Q: The target is a Sel1 repeat family protein from Thauera, possibly a single domain of it: MALQARFKLEDDDLDCVRAADEGDIEAQCDLGLLLLSHGMETEACGWFQKAARHFHPEAMQWLGRCMISGWGTAPDREAGITWLRRAAARGHATAGHMVAWIDTHPGPAPEGAELEAVLDGIEQKVILGALRETAE

The starting minibinder is: DEEEEEEEVAEEEIELAEEFLYMMENVKVYAERQVRSARREFGGDFSEEEIEEMIERLERATRRKLMYIFRYRMREAERRARQ

Co-folded model of the target and the binder:
């Protein structure tokens, strides 16, 4: 609805919105990512929560990050980390790297924005590592 | 030194943009590798059409995540410049 007034939607994006409204779990996660890419973090987290109720691993990981960052919910680092662990247990590889970092990092756990930056950096490194393997 | 600090911020922003563009240009390669690697690991008899759909979905998801990360990193670079 309001998305069209805030930014241009492609035909595939409109199909995603429709499917998410109809309860498609994959589309709910996809819509969360679309909203996130346009800086609508609070709205994105609502859609991640809907898909995470059905154990969608990517949505579970993002719900965890929403809770760590306090987007659309009160900040709750421990609950957010618990959601990351659940996503890792469901086979989400990047969440697994995030949990491993948290579990093995010496010293006090980072807070809020600092932890968010670490987690974003881990995702970037996973992608860059995969691309460097291609060049080999 | 304000001149030195300005140069450091501009250098960081350039590095962020170059890394972002590199990743965005190669998202398809990344998505293909991830989907085909997972198929080998878990097995399963997927049609090529199903594989392409998985790749397209991962590609879209990855571009959206990269855009979010880039926007966040640029906001953080701006915030540091104001301290």
């Amino acid at each position: 609805m309001a998305l069209q007034a805030r930014f241009k939607l492609e035909d595939d994006d409109l199909d995603c919105v429709r499917a998410a409204d109809e309860g498609d779990i994959e589309a709910q996660c996809d819509l969360g990512l679309l909203l996130l890419s346009h800086g609508m973090e609070t709205e994105a987290c609502g859609w991640f929560q809907k898909a995470a109720r059905h154990f969608h691993p990517e949505a579970m990981q993002w719900l965890g990050r929403c809770m760590i960052s306090g987007w659309g919910t009160a900040p709750d680092r421990e609950a957010g980390i618990t959601w990351l662990r659940r996503a890792a247990a469901r086979g989400h590889a990047t969440a697994g790297h995030m949990v491993a970092w948290i579990d093995t990092h010496p010293g006090p756990a980072p807070e809020g924005a600092e932890l968010e930056a670490v987690l974003d950096g881990i995702e970037q490194k996973v992608i860059l590592g995969a691309l460097r393997e291609t060049a080999e | 030194d304000e001149e030195e600090e300005e140069e450091e911020v501009a250098e960081e922003e350039i590095e962020l943009a170059e890394e972002f563009l590199y990743m965005m240009e190669n998202v398809k390669v990344y998505a293909e590798r991830q989907v085909r690697s997972a198929r080998r690991e878990f097995g399963g008899d997927f049609s090529e059409e199903e594989i392409e759909e998985m790749i397209e979905r991962l590609e879209r998801a990855t571009r959206r995540k990269l855009m979010y990360i880039f926007r966040y990193r640029m906001r953080e670079a701006e915030r540091r410049a104001r301290q």

A: All structures and outcomes here are computed, with effects on binding predicted from modelled interfaces rather than measured.

Q: What does E19S/I69N do to the binder?

A: Predicted binding is weaker. In the parent, E19 on the first helix rests against target L128, and I69 on the second lies against target Q124. Both replacements are polar and offer less nonpolar surface, which may loosen the fit. The model cannot place this variant reliably, so its new contacts are unknown.

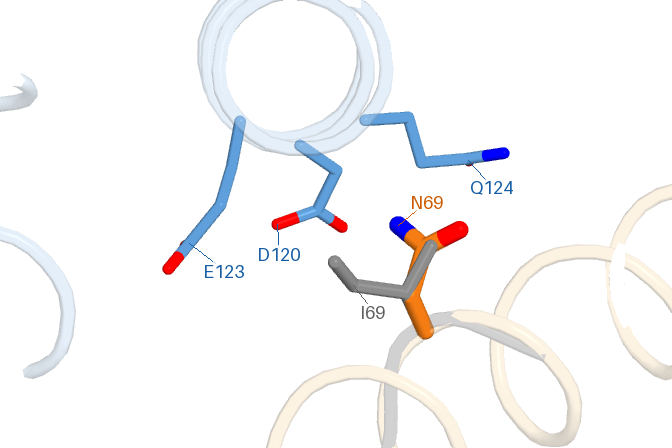
I69N is overlaid on the parent's pose near target D120, E123 and Q124, with the old side chain gray, the new one orange and target residues blue. The close-ups each come from a single predicted structure, whose polar contacts are dashed; the text counts only contacts that most of the models share.

Q: How does R60N fare?

A: The modelled interface deteriorates, and the binding position becomes uncertain. Binder R60, on the second helix, only grazes target D30, so contacts explain little. Losing a positive charge near an acidic surface is one possible cause.

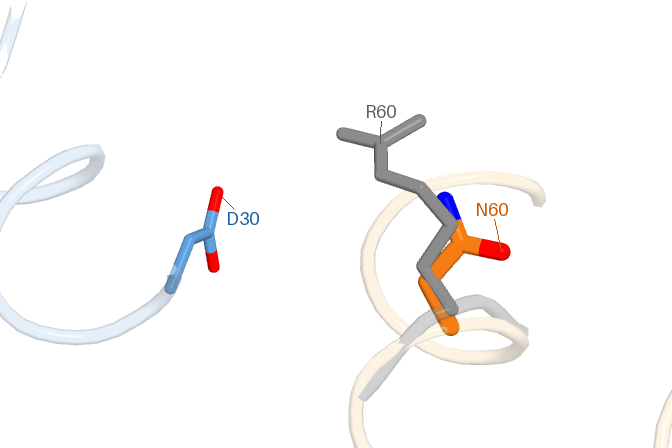
R60N is overlaid on the parent's pose beside target D30.

Q: What about Y68E/R73Q?

A: The calculation strongly disfavors it and finds no dependable pose. Binder Y68 sits against target L36, W62 and W71 and hydrogen bonds to E116, while binder R73 hydrogen bonds to target Q124. Glutamate would bring a negative charge to a largely nonpolar patch with an acid nearby, and glutamine has less reach than arginine. Either could contribute.

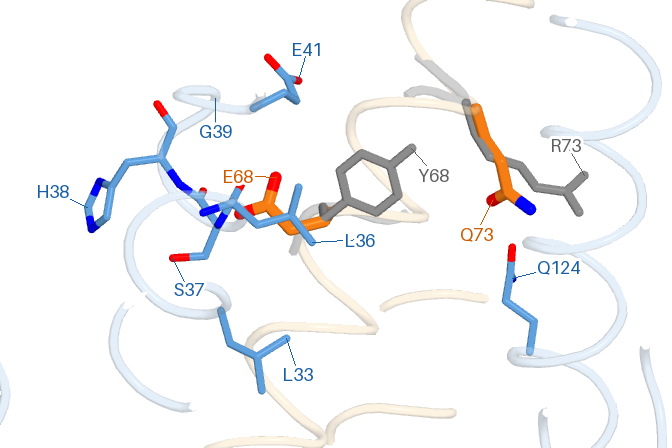
Y68E/R73Q is overlaid on the parent's pose among target L33, L36, S37, H38, G39, E41 and Q124.

Q: And E19Q/I69V?

A: By the model, this variant is less likely to bind. Glutamine keeps the length of binder E19 but drops its charge, and valine is a carbon short of I69. Their respective contacts with target L128 and Q124 may suffer, but the placement is too uncertain to tell.

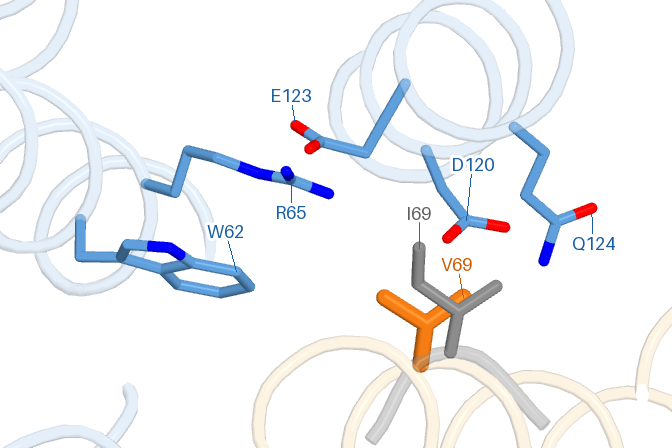
I69V is shown with target W62, R65, D120, E123 and Q124.

Q: What happens with I69V/R71I?

A: Predicted binding is much weaker, with no clear docking position. Besides shortening residue 69 by target Q124, it removes binder R71, which brushes target S37, H38 and G39. The drop exceeds that of E19Q/I69V, hinting that isoleucine suits this polar edge poorly, though neither change is tested alone.

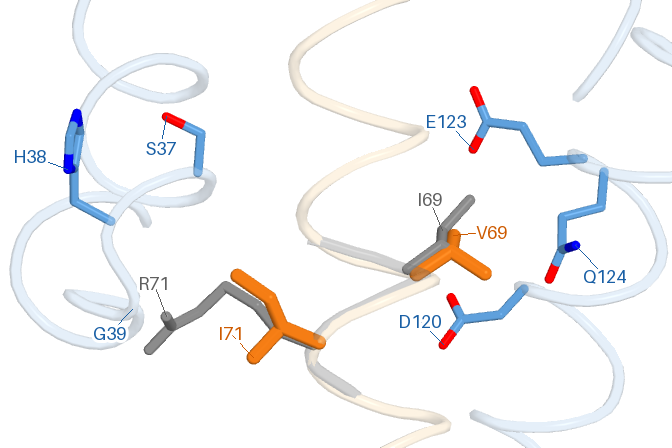
I69V/R71I is overlaid on the parent's pose near target S37, H38, G39, D120, E123 and Q124.

Q: How does the model treat R57L/R64M?

A: As very harmful. On the second helix, binder R57 leans on target E26. Binder R64 forms a salt bridge with target D13, hydrogen bonds to the backbone of D30, and lies along L33, L34 and S37. Nonpolar replacements cannot supply those polar bonds or complement the acids, which may be why no trustworthy pose emerges.

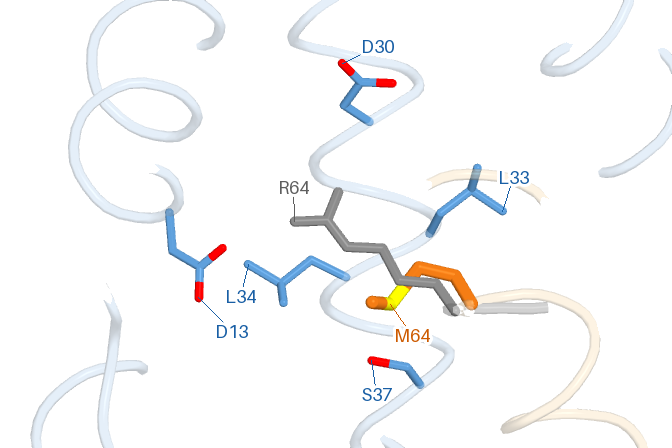
R64M is overlaid on the parent's pose with target D13, D30, L33, L34 and S37.

Q: What comes of R64L/Y68F?

A: The modelled interface deteriorates. The binder shifts: its L64 now meets target L36, S37 and W62, and its F68 meets C16, D30 and L34. The polar bonds of both old side chains disappear, as do the salt bridges from binder K65 to target E123 and binder R75 to target E41. The new nonpolar contacts apparently do not make up the loss.

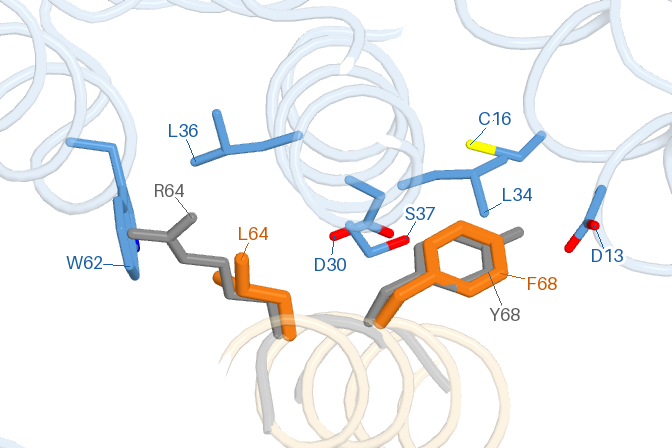
R64L/Y68F is shown with the parent overlaid on the new pose, among target D13, C16, D30, L34, L36, S37 and W62.

Q: What does E19V do?

A: It is disfavored by the calculation, and the pose is unresolved. Valine might seem a natural partner for target L128, but it is shorter than glutamate and less comfortable in a helix. With serine and glutamine also appearing in weaker variants, both the reach and the charge of binder E19 may matter.

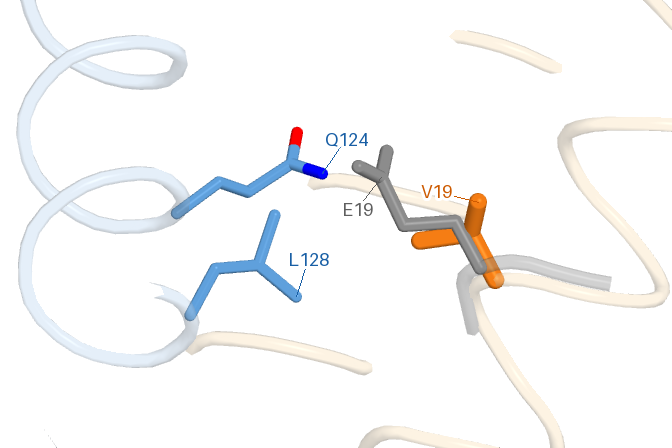
E19V is overlaid on the parent's pose near target Q124 and L128.

Q: And Y22R?

A: Predicted binding is about the same. Binder Y22, on the first helix, only skims target L131, and arginine finds no lasting partner. Binder N26 gains a hydrogen bond to the backbone of target L131 without an overall benefit, so the parent stays.

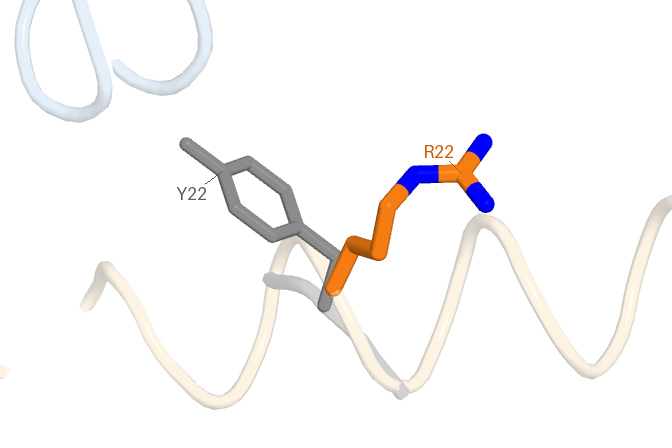
Y22R is shown with the parent overlaid on the new pose, with no target residue close enough to draw.

Q: What is the prediction for K65L/R71Y?

A: The variant is far less likely to bind, by the model, which cannot settle on a pose. Binder K65 lays its hydrocarbon stem against target L33 and W62 while its tip forms salt bridges with E58 and E123. Leucine could mimic only the stem. Binder R71 loses its charge too, so the cost cannot be assigned to one position.

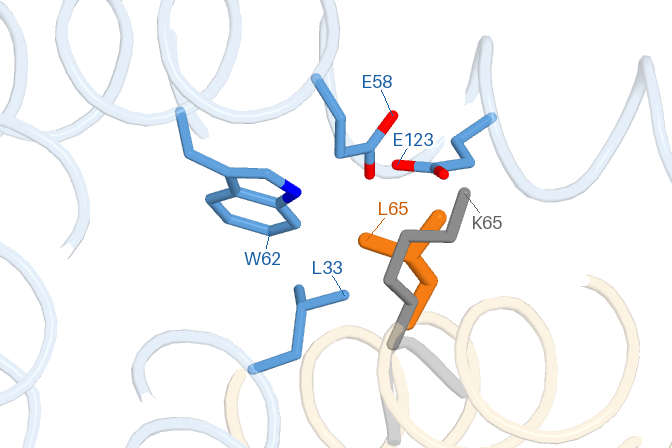
K65L is overlaid on the parent's pose with target L33, E58, W62 and E123.

Q: How about R57L/R64P?

A: The modelled interface deteriorates sharply and has no reliable geometry. The binder again gives up the arginines facing target E26, D13 and D30. Proline also lacks the backbone hydrogen a helix needs and may distort the second helix, although methionine here fares very poorly too.

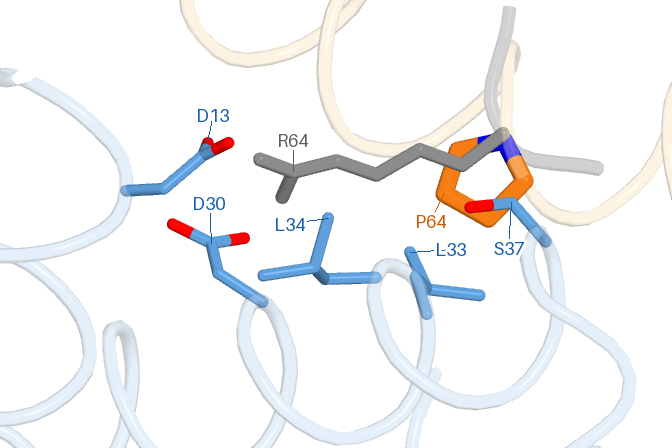
R64P is overlaid on the parent's pose with target D13, D30, L33, L34 and S37.

Q: What does M67R do?

A: Predicted binding is stronger, and this variant becomes the parent. On the second helix, M67 simply rests on target S37, whereas arginine forms salt bridges with target E10 and D13. Pairing a long, positive side chain with that acidic cluster plausibly drives the gain. The pose also shifts: binder R64 trades its bridge to target D13 for one to D30, and binder Y68 now hydrogen bonds to target D13.

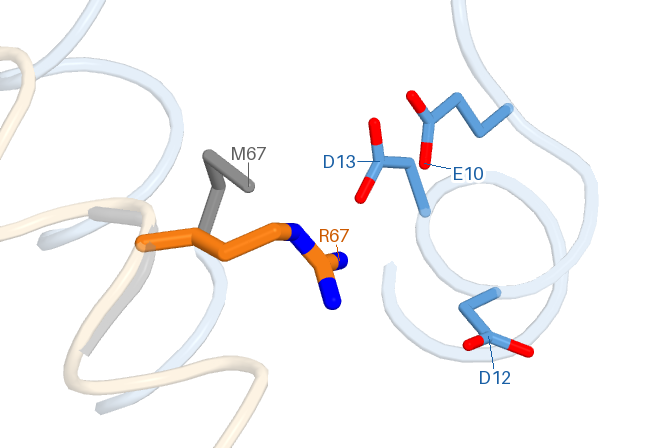
M67R is shown with the parent overlaid on the new pose, near target E10, D12 and D13.

Q: What about M23F/Y68A?

A: It is predicted to be very harmful, and the placement becomes doubtful. Binder M23, on the first helix, nestles against target I127, L128 and L131, where a rigid ring may fit less easily than flexible methionine. Alanine cannot keep binder Y68's hydrogen bond to target D13 and offers little to L33 and L34. The two effects cannot be separated.

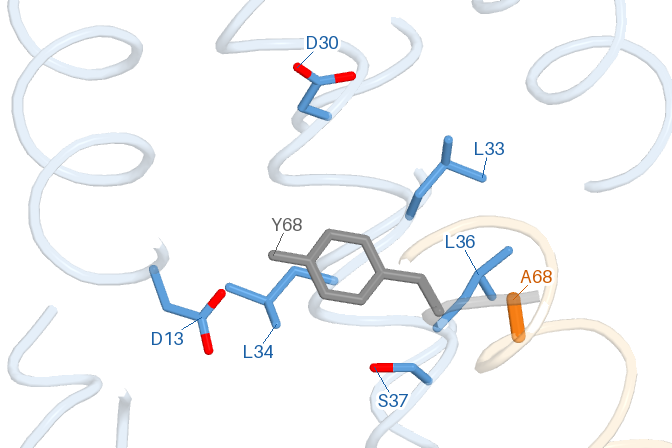
Y68A is shown with target D13, D30, L33, L34, L36 and S37.

Q: How does T62F/Y68N turn out?

A: The modelled interface improves, and both changes are carried forward. On the second helix, T62 has no consistent partner, while phenylalanine just reaches target L131. Binder N68 gives up the bond to target D13 but stays against L33 and L34 and hydrogen bonds to S37, so a ring seems dispensable here. Binder Y72 gains a hydrogen bond to target D120, while binder R73 loses salt bridges to D120 and E123. Credit belongs to the pair.

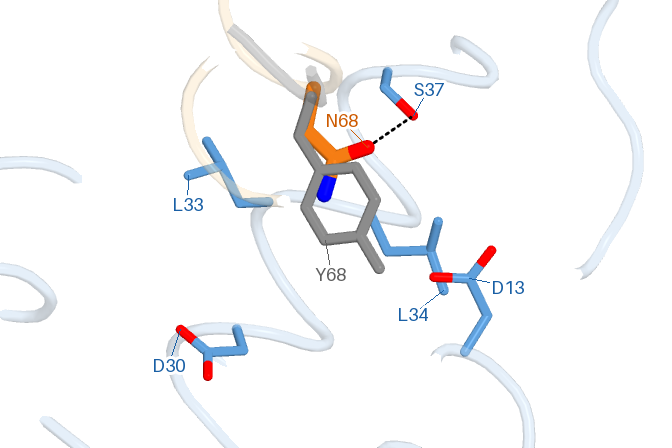
Y68N is shown with target D13, D30, L33, L34 and S37.

Q: And Y30L/F70P?

A: Predicted binding is far weaker, with no credible pose. Binder Y30, on the first helix, covers target A130, L131 and T134, a span leucine may not match. Binder F70 has no regular contact with the target, but proline there could disrupt the second helix. Either explanation is possible.

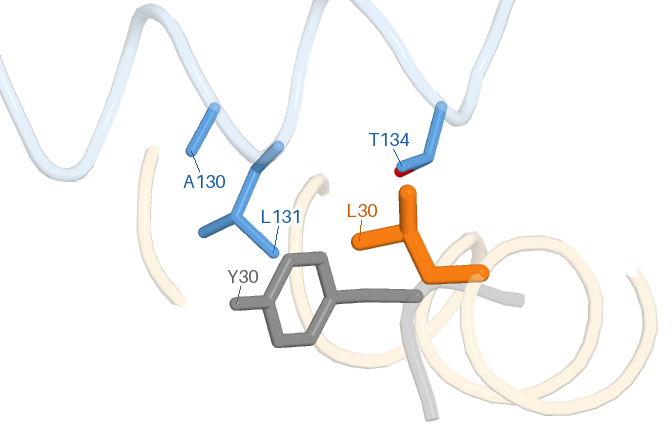
Y30L is overlaid on the parent's pose beside target A130, L131 and T134.

Q: What happens with V27A/K65R?

A: The calculation disfavors it heavily. Binder V27 lightly touches target L131, and alanine loses that contact. Binder R65 stays near target E58 but moves its salt bridging from that residue to E26 and D30. Binder N26 and L66 lose contact with target L131 and I127, respectively. A poorer fit along that target helix may matter, but the contacts do not fully explain so large a drop.

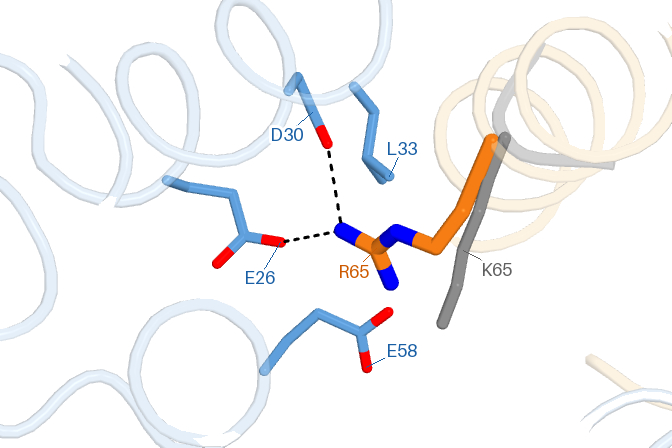
K65R is shown with target E26, D30, L33 and E58.

Q: What does R33N/N68L give?

A: A much weaker predicted interaction. On the first helix, N33 still touches target T134 but lacks arginine's hydrogen bond to its backbone. Binder L68 meets target D30, L33 and L34 and no longer bonds to S37. Binder R67 also loses its salt bridges to target E10 and D13, and binder Y72 its bond to D120. These indirect losses may account for much of the decline.

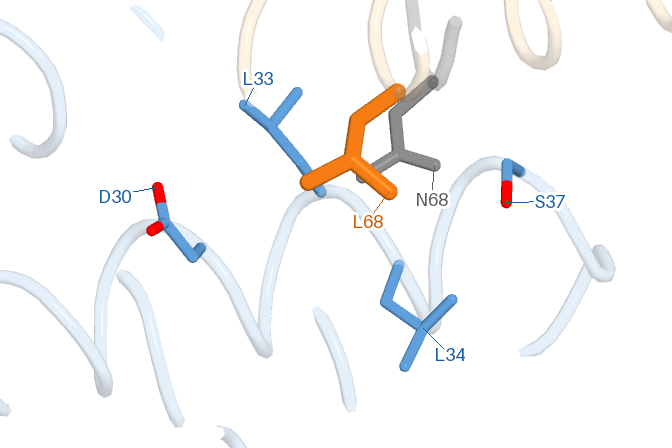
N68L is shown with target D30, L33, L34 and S37.

Q: And R33E/I69L?

A: The calculation favors it, and both changes are kept. Binder E33 remains against target T134 without the backbone hydrogen bond, so that bond appears unnecessary. Where binder I69 only grazes target L33, W62, E123 and I127, leucine settles against W62 and E123. Binder F20 and F62 gain contact with target Q124 and L131, respectively, although binder N68 loses its bond to S37. Closer packing is a plausible cause, but neither change is isolated.

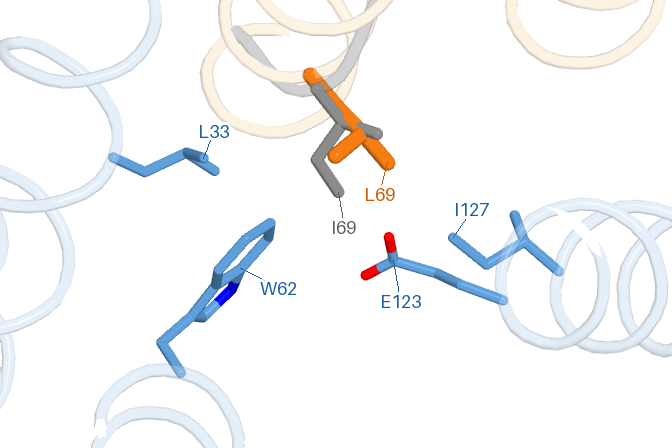
I69L is shown with target L33, W62, E123 and I127.

Q: Which design is best overall?

A: The one carrying R33E/T62F/M67R/Y68N/I69L. Its predicted binding is far stronger than the starting design's, and its interface is modelled with confidence.

Its sequence is: DEEEEEEEVAEEEIELAEEFLYMMENVKVYAEEQVRSARREFGGDFSEEEIEEMIERLERAFRRKLRNLFRYRMREAERRARQ

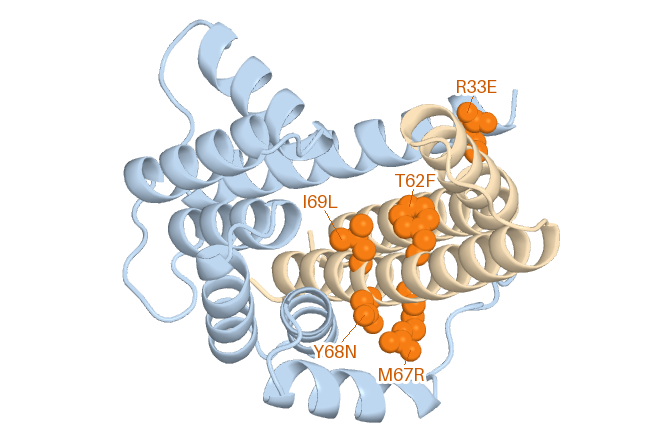
The final complex is shown with the target pale blue, the binder pale orange and side chains that differ from the start as orange spheres.

Q: What does this target want from a binder?

A: The predictions favor positive side chains on the second helix facing the target's acids: binder R64 with D12, K65 with E58 and R67 with D13. The clearest evidence is for R67, whose benefit comes from a single change. Between the charges, they favor a compact polar N68 against target L33, L34 and S37, and a nonpolar L69 against W62. Binder Y72 covers target L36, W62 and W71 and hydrogen bonds to D120, while binder R73 bonds to Q124 and the backbone of D120.

The target helix running from Q124 to T134 appears to suit long or broad side chains, with binder E19, F20, M23, Y30 and F62 covering it. Binder position 22 seems tolerant, and position 33 need not be positive.

The calculations argue against removing the charge at binder positions 60, 64, 65 or 71, shortening 19 or 69, and putting proline into the second helix, though most of that evidence comes from paired changes. Extra hydrophobicity is no dependable gain, and even arginine for lysine at 65 appears in a much weaker variant. Binder E76 remains close to the like charges of target E41 and E116, a possible repulsion that no variant tests.